The target is an addiction module antitoxin from Tolypothrichaceae, or possibly one domain of it.

Target sequence: MTESGPLALRITKSARKDLIDLLFKFFKQVMTKILLLPENPRPQDYKQLKGYSGVYRVNSGEYRILYTILEDAIEVFRVGKRNDDEVYENL

Starting minibinder: QEFISEEELIKFIVSVSKARLQELISKGNYTPEDIEEMGEILKFISEIDPSVAKEFKRLIEIALKQ

Folding the sequences together gives this model.
């Protein structure tokens, strides 16, 4: 996907399921944000998830994208609404 | 655990986008908002897979001639 970034982009099975469940308007916005992560793993709105070392989040509207930054990859493992506790239950 | 390869990710994005485009086309009697969304889908897919974008453009052109 990325033309020149050193980081691969990996999407877990659970994140893929989260993405499929989105209305397309939000799928497009969320997916665009995800596709930029390999080139910019810590965008301006990033935060480390409190209580979880190495777990990060960024926002796309009302949605949060949870990911890890590995030596050679970005791994997106959850997408959900920002104030929905369910997003965090299966970490 | 289970990963999606870059090729599979592109196919996934294309599949979701095509399904939405086909849903819009099936409406007929397009609102300005529908037409705008068709264009946004085309722009999105053009950045992802230019060969698929050509197919989407054709589908849109046929739909708008009706």
């Amino acid at each position: 996907m990325t033309e020149s970034g050193p980081l691969a982009l990996r999407i877990t099975k659970s994140a893929r399921k989260d993405l499929i469940d989105l209305l397309f308007k939000f799928f497009k916005q969320v997916m665009t944000k995800i596709l930029l992560l390999p080139e910019n793993p810590r965008p301006q709105d990033y935060k480390q998830l409190k209580g979880y070392s190495g777990v990060y989040r960024v926002n796309s509207g009302e949605y949060r994208i949870l990911y890890t930054i590995l030596e050679d990859a970005i791994e997106v493992f959850r997408v959900g609404k920002r104030n929905d506790d369910e997003v965090y239950e299966n970490l | 655990q289970e990963f999606i390869s870059e090729e599979e990710l592109i196919k996934f994005i294309v599949s979701v986008s095509k399904a939405r485009l086909q849903e819009l086309i099936s409406k007929g009697n397009y609102t300005p908002e529908d037409i705008e969304e068709m264009g946004e889908i085309l722009k999105f897919i053009s950045e992802i897979d230019p060969s698929v974008a050509k197919e989407f453009k054709r589908l849109i052109e046929i739909a708008l001639k009706q």

All structures and binding effects described here come from computation, and none has been measured.

What happens with phenylalanine in place of Ile13, in the binder's first helix? This variant is expected to be a much weaker binder than the starting design, which remains the template, the design on which each swap is made. Ile13 rests against the target's Met31 and Leu35, whereas the variant cannot be placed reliably on the target. A rigid ring may be too bulky here.

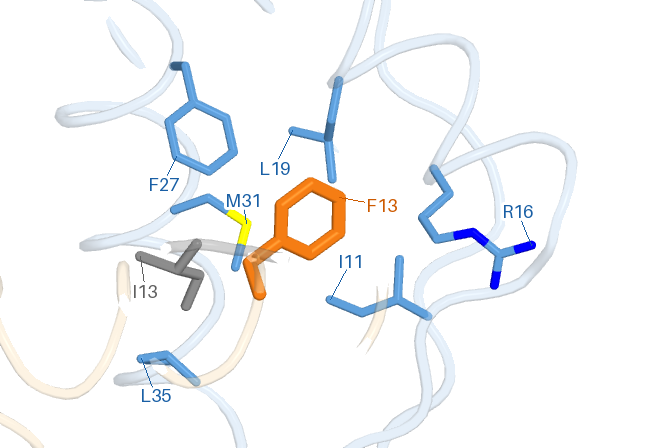
Phenylalanine in place of Ile13 near the target's Phe27, Met31 and Leu35, with the old side chain gray, the new one orange and target residues blue. In every panel, a dashed line is a polar contact in that particular model; the discussion ignores those that don't recur across predictions.

How does methionine fare in place of Ile4, in the binder's opening loop? The variant is expected to be a stronger binder and becomes the template. Both residues make a backbone hydrogen bond with the target's Ile11 and lie against its Ile11 and Arg16. Elsewhere, the binder's Ile13 and Phe44 lose touch with the target's Leu35 and Met31, respectively. These contacts do not explain the gain, though a flexible, unbranched hydrophobic chain may fit more comfortably.

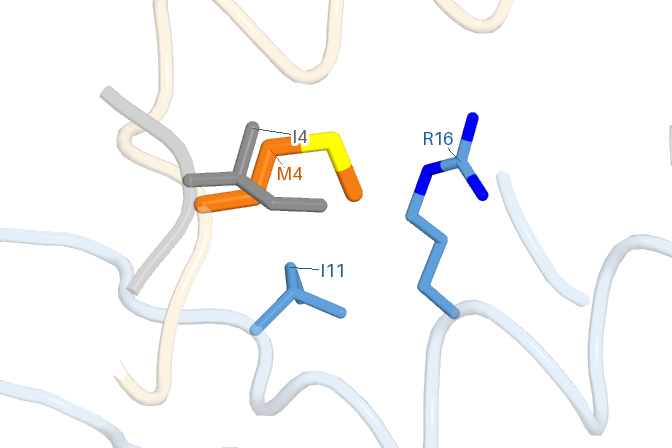
Methionine in place of Ile4, beside the target's Ile11 and Arg16.

Does valine in place of Ile48, in the binder's second helix, make a difference? Predicted binding is about the same, so the template keeps isoleucine. Either side chain only grazes the target's Leu35, which suggests that trimming one carbon at this edge removes little of use.

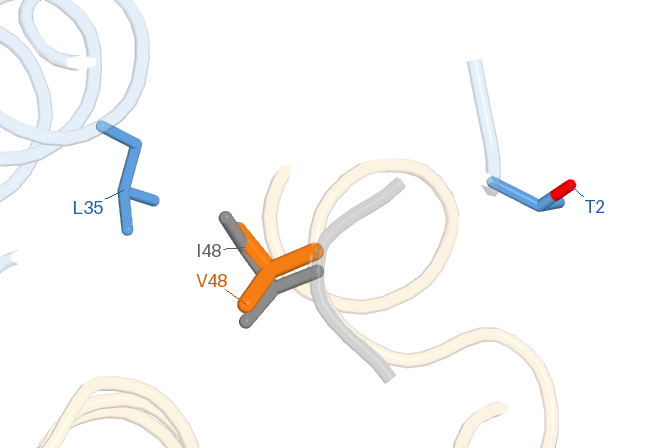
Valine in place of Ile48, with the target's Thr2 and Leu35.

What about methionine in place of Phe12, in the binder's first helix? A stronger binder is expected, and this variant is the new template. The ring touches the target's Arg16, Leu19, Ile20 and Phe27, while methionine keeps only Ile20 and Phe27. The binder's Phe44 regains the target's Met31, and its Ile13 loses the target's Phe27. Perhaps a pliable chain lets the helices settle better, so that fit matters more than reach.

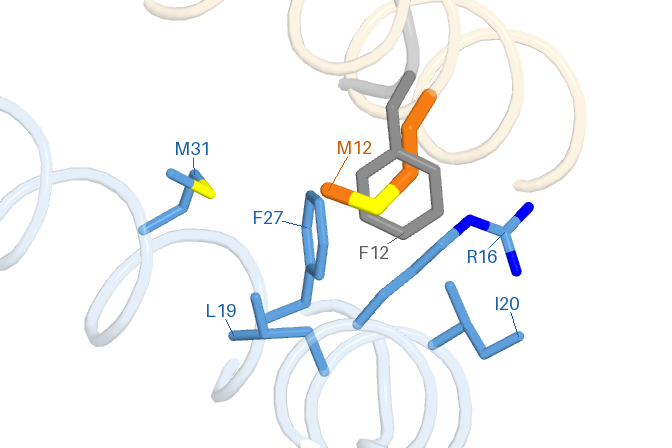
Methionine in place of Phe12, among the target's Arg16, Leu19, Ile20 and Phe27.

What follows from leucine in place of Phe44, in the binder's second helix? The result is expected to be a much weaker binder, and the swap is dropped. Phenylalanine spans the target's Phe24, Lys28 and Met31, but leucine merely brushes its Leu35. The binder's Ser17 also leaves the target's Phe24, although Glu40 gains contact with the target's Lys28. Leucine is hydrophobic too, so the ring's size and flat face probably matter.

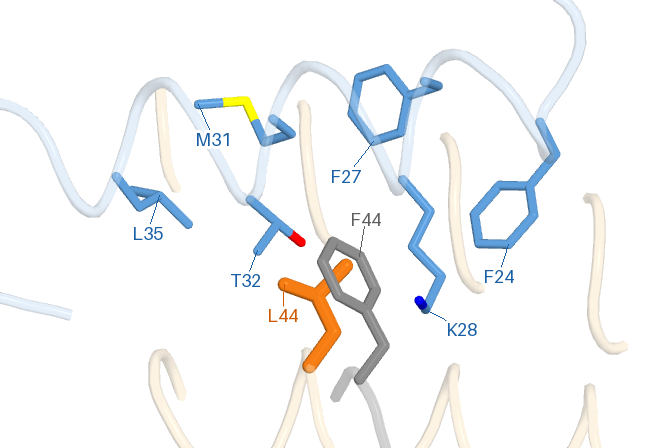
Leucine in place of Phe44, near the target's Phe24, Lys28, Met31 and Leu35.

How does the design respond to phenylalanine in place of the binder's Leu9, in its first helix? It is expected to be a far weaker binder, so leucine stays. Leucine touches the target's Ile11 and Met31, and the ring adds the target's Leu9, Leu19, Ile34 and Leu35. The binder's neighbors shift: Glu6 gains a backbone hydrogen bond with the target's Leu9, Met12 trades the target's Phe27 for Met31, and Phe44 loses that methionine. The extra contacts may therefore reflect crowding.

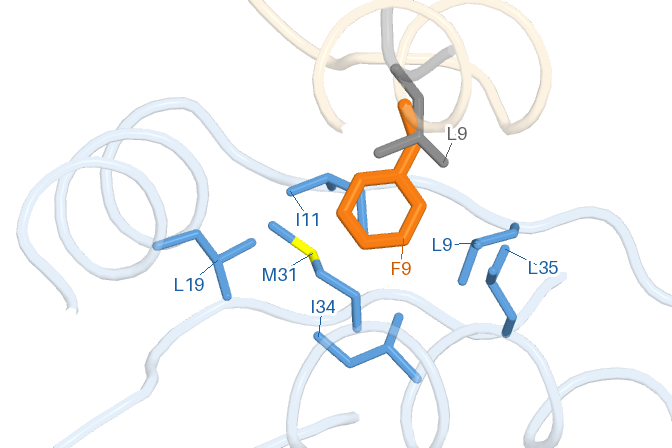
Phenylalanine in place of the binder's Leu9, among the target's Leu9, Ile11, Leu19, Met31, Ile34 and Leu35.

And tyrosine in place of the binder's Ile48? This variant is expected to be a weaker binder and is set aside. Isoleucine skims the target's Met1, Thr2 and Leu35, while tyrosine sits firmly on Leu35. However, the binder's Glu40 loses its salt bridge to the target's Lys28, and Phe44 loses the target's Met31. The larger ring may nudge the second helix out of position.

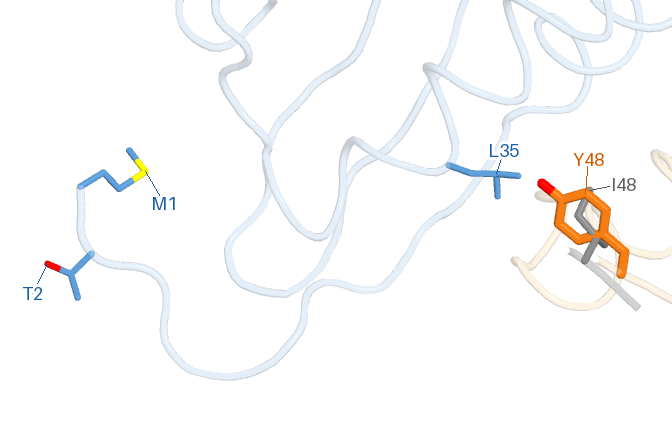
Tyrosine in place of Ile48, with the target's Met1, Thr2 and Leu35.

What does glutamate do in place of the binder's Leu9? A much weaker binder is expected, leaving the template unchanged. Glutamate retains the target's Ile11 but loses its Met31, while the binder's Met12 picks up the target's Arg16 and Leu19. The likely cost is a charge set among hydrophobic side chains, where it sheds water without gaining a partner.

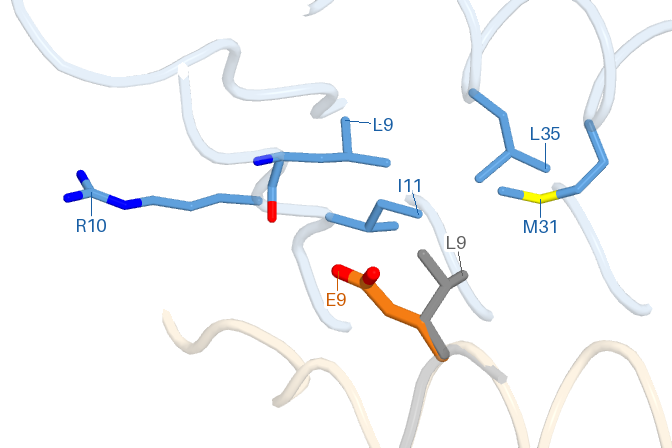
Glutamate in place of the binder's Leu9, near the target's Ile11 and Met31.

How does lysine behave in place of Ile41, in the binder's second helix? The variant is expected to be a far weaker binder, and isoleucine is retained. Ile41 lies against the target's Phe24, but with lysine no dependable bound arrangement emerges. A charged side chain probably makes a poor cover for this ring and may also disturb the binder's own helix packing.

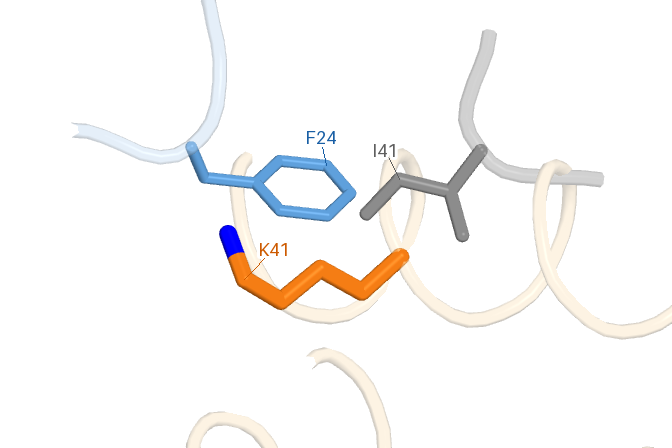
Lysine in place of Ile41, beside the target's Phe24.

What comes of lysine in place of Glu2, in the binder's opening loop? This swap is expected to give a weaker binder and is not kept. Glu2 makes a backbone hydrogen bond with the target's Lys13, whereas lysine only brushes the target's Thr12 and Lys13. The side chain does not form that bond itself, but a positive charge near another lysine may push the loop away.

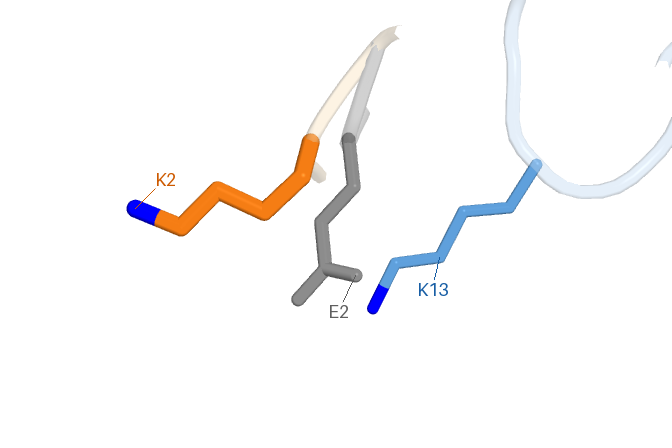
Lysine in place of Glu2, near the target's Lys13.

How does glutamine compare in place of the binder's Met4? It is expected to make a much weaker binder, so methionine stays. The backbone hydrogen bond to the target's Ile11 and the contact with its Arg16 survive, but the hydrophobic contact with Ile11 goes, as does the salt bridge from the binder's Glu40 to the target's Lys28. Since the two side chains are similar in length, polarity is the likely problem.

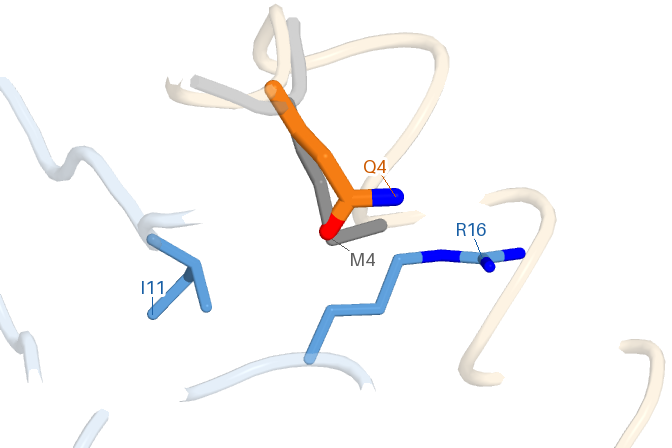
Glutamine in place of Met4, beside the target's Ile11 and Arg16.

What is the effect of proline in place of Glu40, in the binder's second helix? The variant is expected to be a weaker binder, and the template stands. The salt bridge to the target's Lys28 gives way to a glancing touch, although the binder's Met12 gains the target's Arg16. Proline both removes a charge and tends to bend helices, and either could account for the loss.

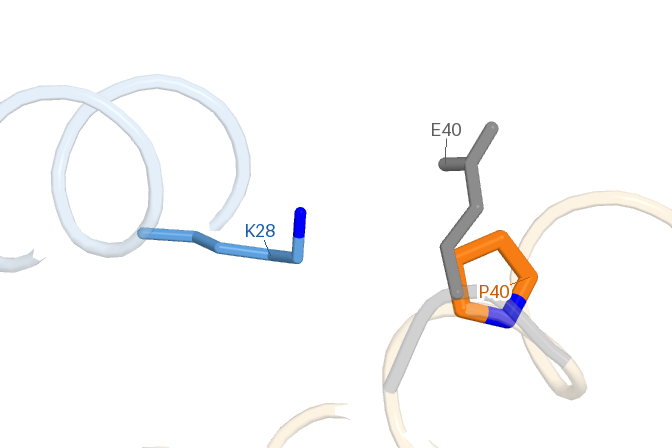
Proline in place of Glu40, near the target's Lys28.

What if arginine stands in place of the binder's Met4? Expect a far weaker binder, which is not carried forward. Arginine gives up both the backbone bond and the side-chain contact with the target's Ile11, and brings its positive charge close to the target's Arg16. The binder's Glu2 also loses its backbone bond with the target's Lys13, among other shifts. Repulsion and lost hydrophobic contact plausibly loosen the whole loop.

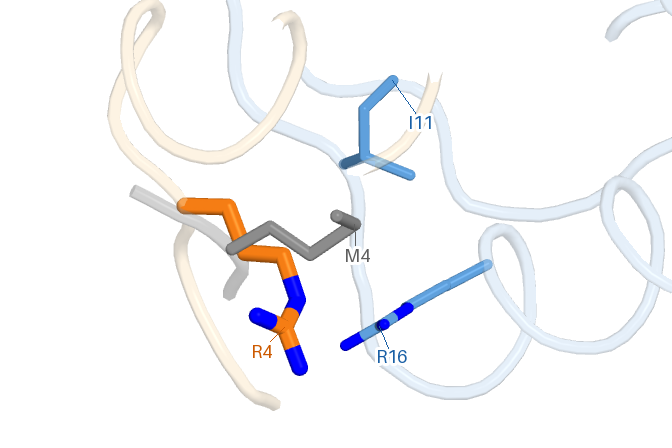
Arginine in place of Met4, with the target's Ile11 and Arg16.

Where does alanine in place of the binder's Phe44 lead? The variant is expected to be a much weaker binder, so phenylalanine remains. The template's ring covers the target's Phe24, Lys28 and Met31, while the alanine variant has no reliably predicted position on the target. Together with the leucine result, this suggests that the site needs a large side chain to fill it.

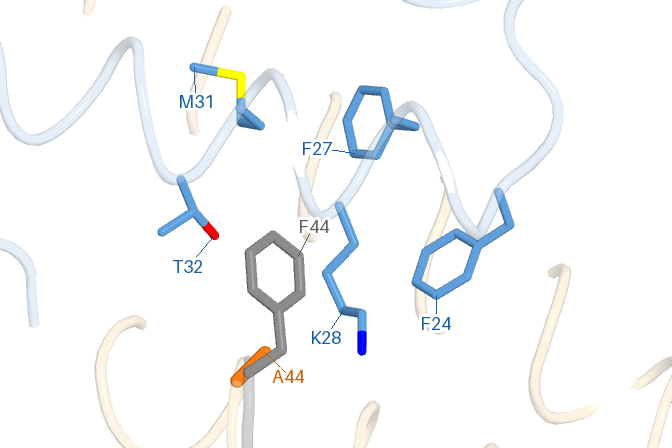
Alanine in place of Phe44, laid onto the template's pose near the target's Phe24, Lys28 and Met31.

What changes with threonine in place of Arg20, in the binder's first helix? A weaker binder is expected, and arginine is kept. Both residues touch the target's Phe24. Elsewhere, the binder's Glu2 loses its backbone bond with the target's Lys13, while Glu6 gains one with the target's Leu9. The contacts give no clear explanation, though arginine's long chain may cover the ring better, and threonine is less suited to helices.

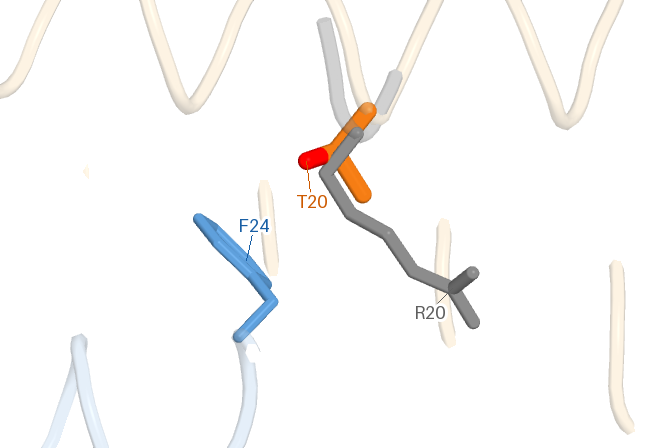
Threonine in place of Arg20, beside the target's Phe24.

How does alanine fare in place of the binder's Leu9? This variant is expected to be a stronger binder and takes over as the template. Alanine only grazes the target's Ile11 and Met31, both of which leucine contacts fully. Around it, the binder's Glu6 reaches the target's Leu9, Met12 trades the target's Ile20 for Met31, and Ile13 gains the target's Phe27, though Phe44 loses Met31. A small, uncharged residue may let the first helix seat better, which also fits the phenylalanine and glutamate results.

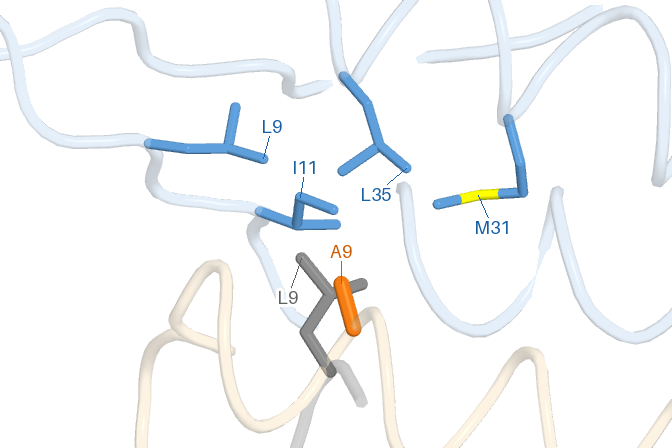
Alanine in place of the binder's Leu9, near the target's Ile11 and Met31.

Does tyrosine in place of Phe3, in the binder's opening loop, alter anything? Binding is expected to be essentially unchanged, and the template keeps phenylalanine. Both rings lie across the target's Arg10, Thr12 and Glu75, and tyrosine adds contact with its Ile11 and a hydrogen bond to its Arg10. Such a bond may be worth little if water can serve the same partners.

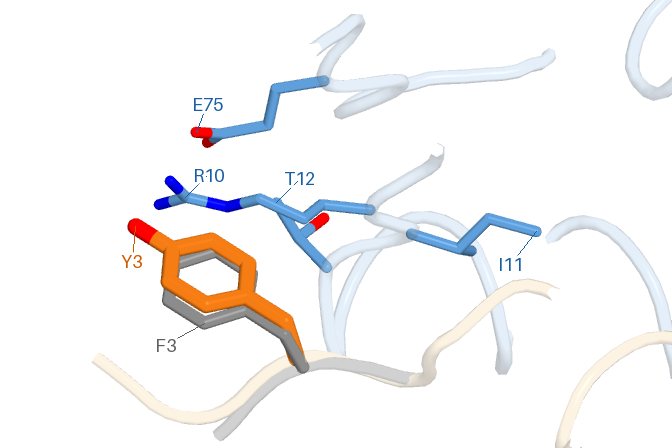
Tyrosine in place of Phe3, with the target's Arg10, Ile11, Thr12 and Glu75.

What about tyrosine in place of the binder's Ile13? The variant is expected to be a far weaker binder, so isoleucine stays. Tyrosine keeps isoleucine's contacts with the target's Phe27 and Met31, adds its Lys28 and Leu35, and forms a hydrogen bond to its Thr32. The binder's Ile10 and Ile48 also reach the target's Leu35. These gains do not explain the outcome, but the similar result with phenylalanine suggests that a ring strains the fit.

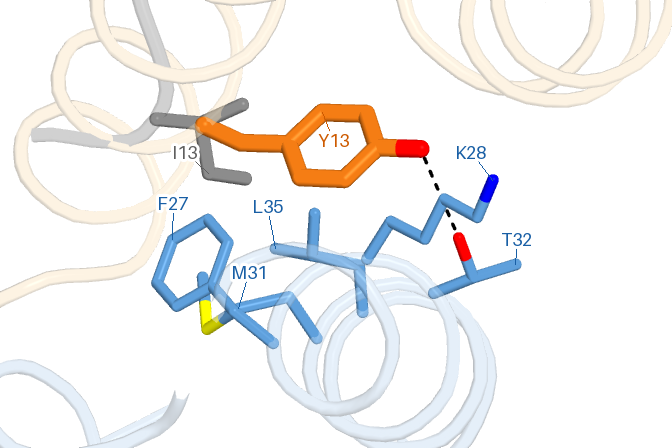
Tyrosine in place of Ile13, among the target's Phe27, Lys28, Met31, Thr32 and Leu35.

What happens with threonine in place of Ser46, in the binder's second helix? The variant is expected to bind about as well as the template, which is left as it is. Neither residue makes steady contact with the target, so this modest swap probably leaves the interface undisturbed.

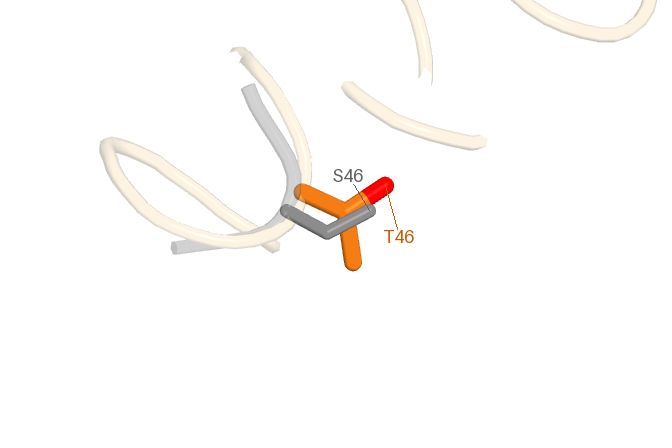
Threonine in place of Ser46, with no target residue close enough to be drawn.

The best design overall carries methionine in place of Ile4, alanine in place of Leu9 and methionine in place of Phe12. It is expected to be a much stronger binder than the starting design, and its interface is predicted with confidence.

Final sequence: QEFMSEEEAIKMIVSVSKARLQELISKGNYTPEDIEEMGEILKFISEIDPSVAKEFKRLIEIALKQ

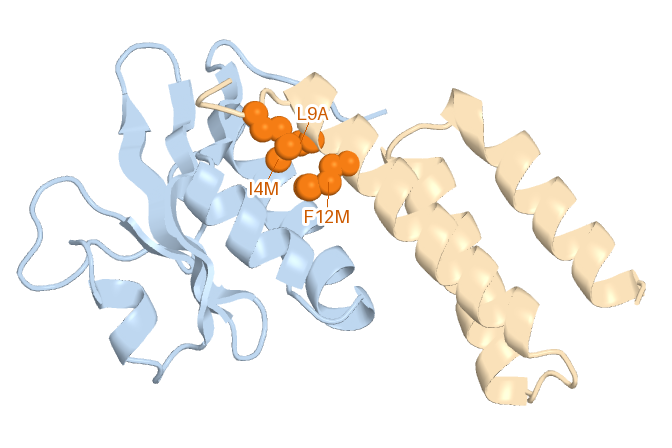
The whole final complex, with the target pale blue, the binder pale orange and the side chains that differ from the start as orange spheres.

The predictions favor a binder that lays a loop along the target's strand at Arg10 to Thr12 and fits hydrophobic side chains against its helical Phe24, Phe27 and Met31. In the binder's loop, they favor a ring at position 3, either phenylalanine or tyrosine, and methionine at position 4, with its backbone bonded to the target's Ile11. In the first helix, they favor small alanine at 9, flexible methionine at 12 and isoleucine at 13. The binder's Val16, Ser17, Arg20 and Ile41 gather around the target's Phe24, although the first two are not varied here. In the second helix, phenylalanine at 44 and glutamate at 40 are preferred near the target's Lys28, while 46 and 48 tolerate conservative swaps.

The predictions disfavor rings at binder positions 9, 13 and 48, smaller side chains at 44, threonine at 20 and proline at 40. They also argue against polar or charged residues at the hydrophobic sites 4, 9 and 41, and against positive charge facing the target's Lys13 or Arg16. Above all, they favor side chains sized to their sites over those that simply touch more of the target.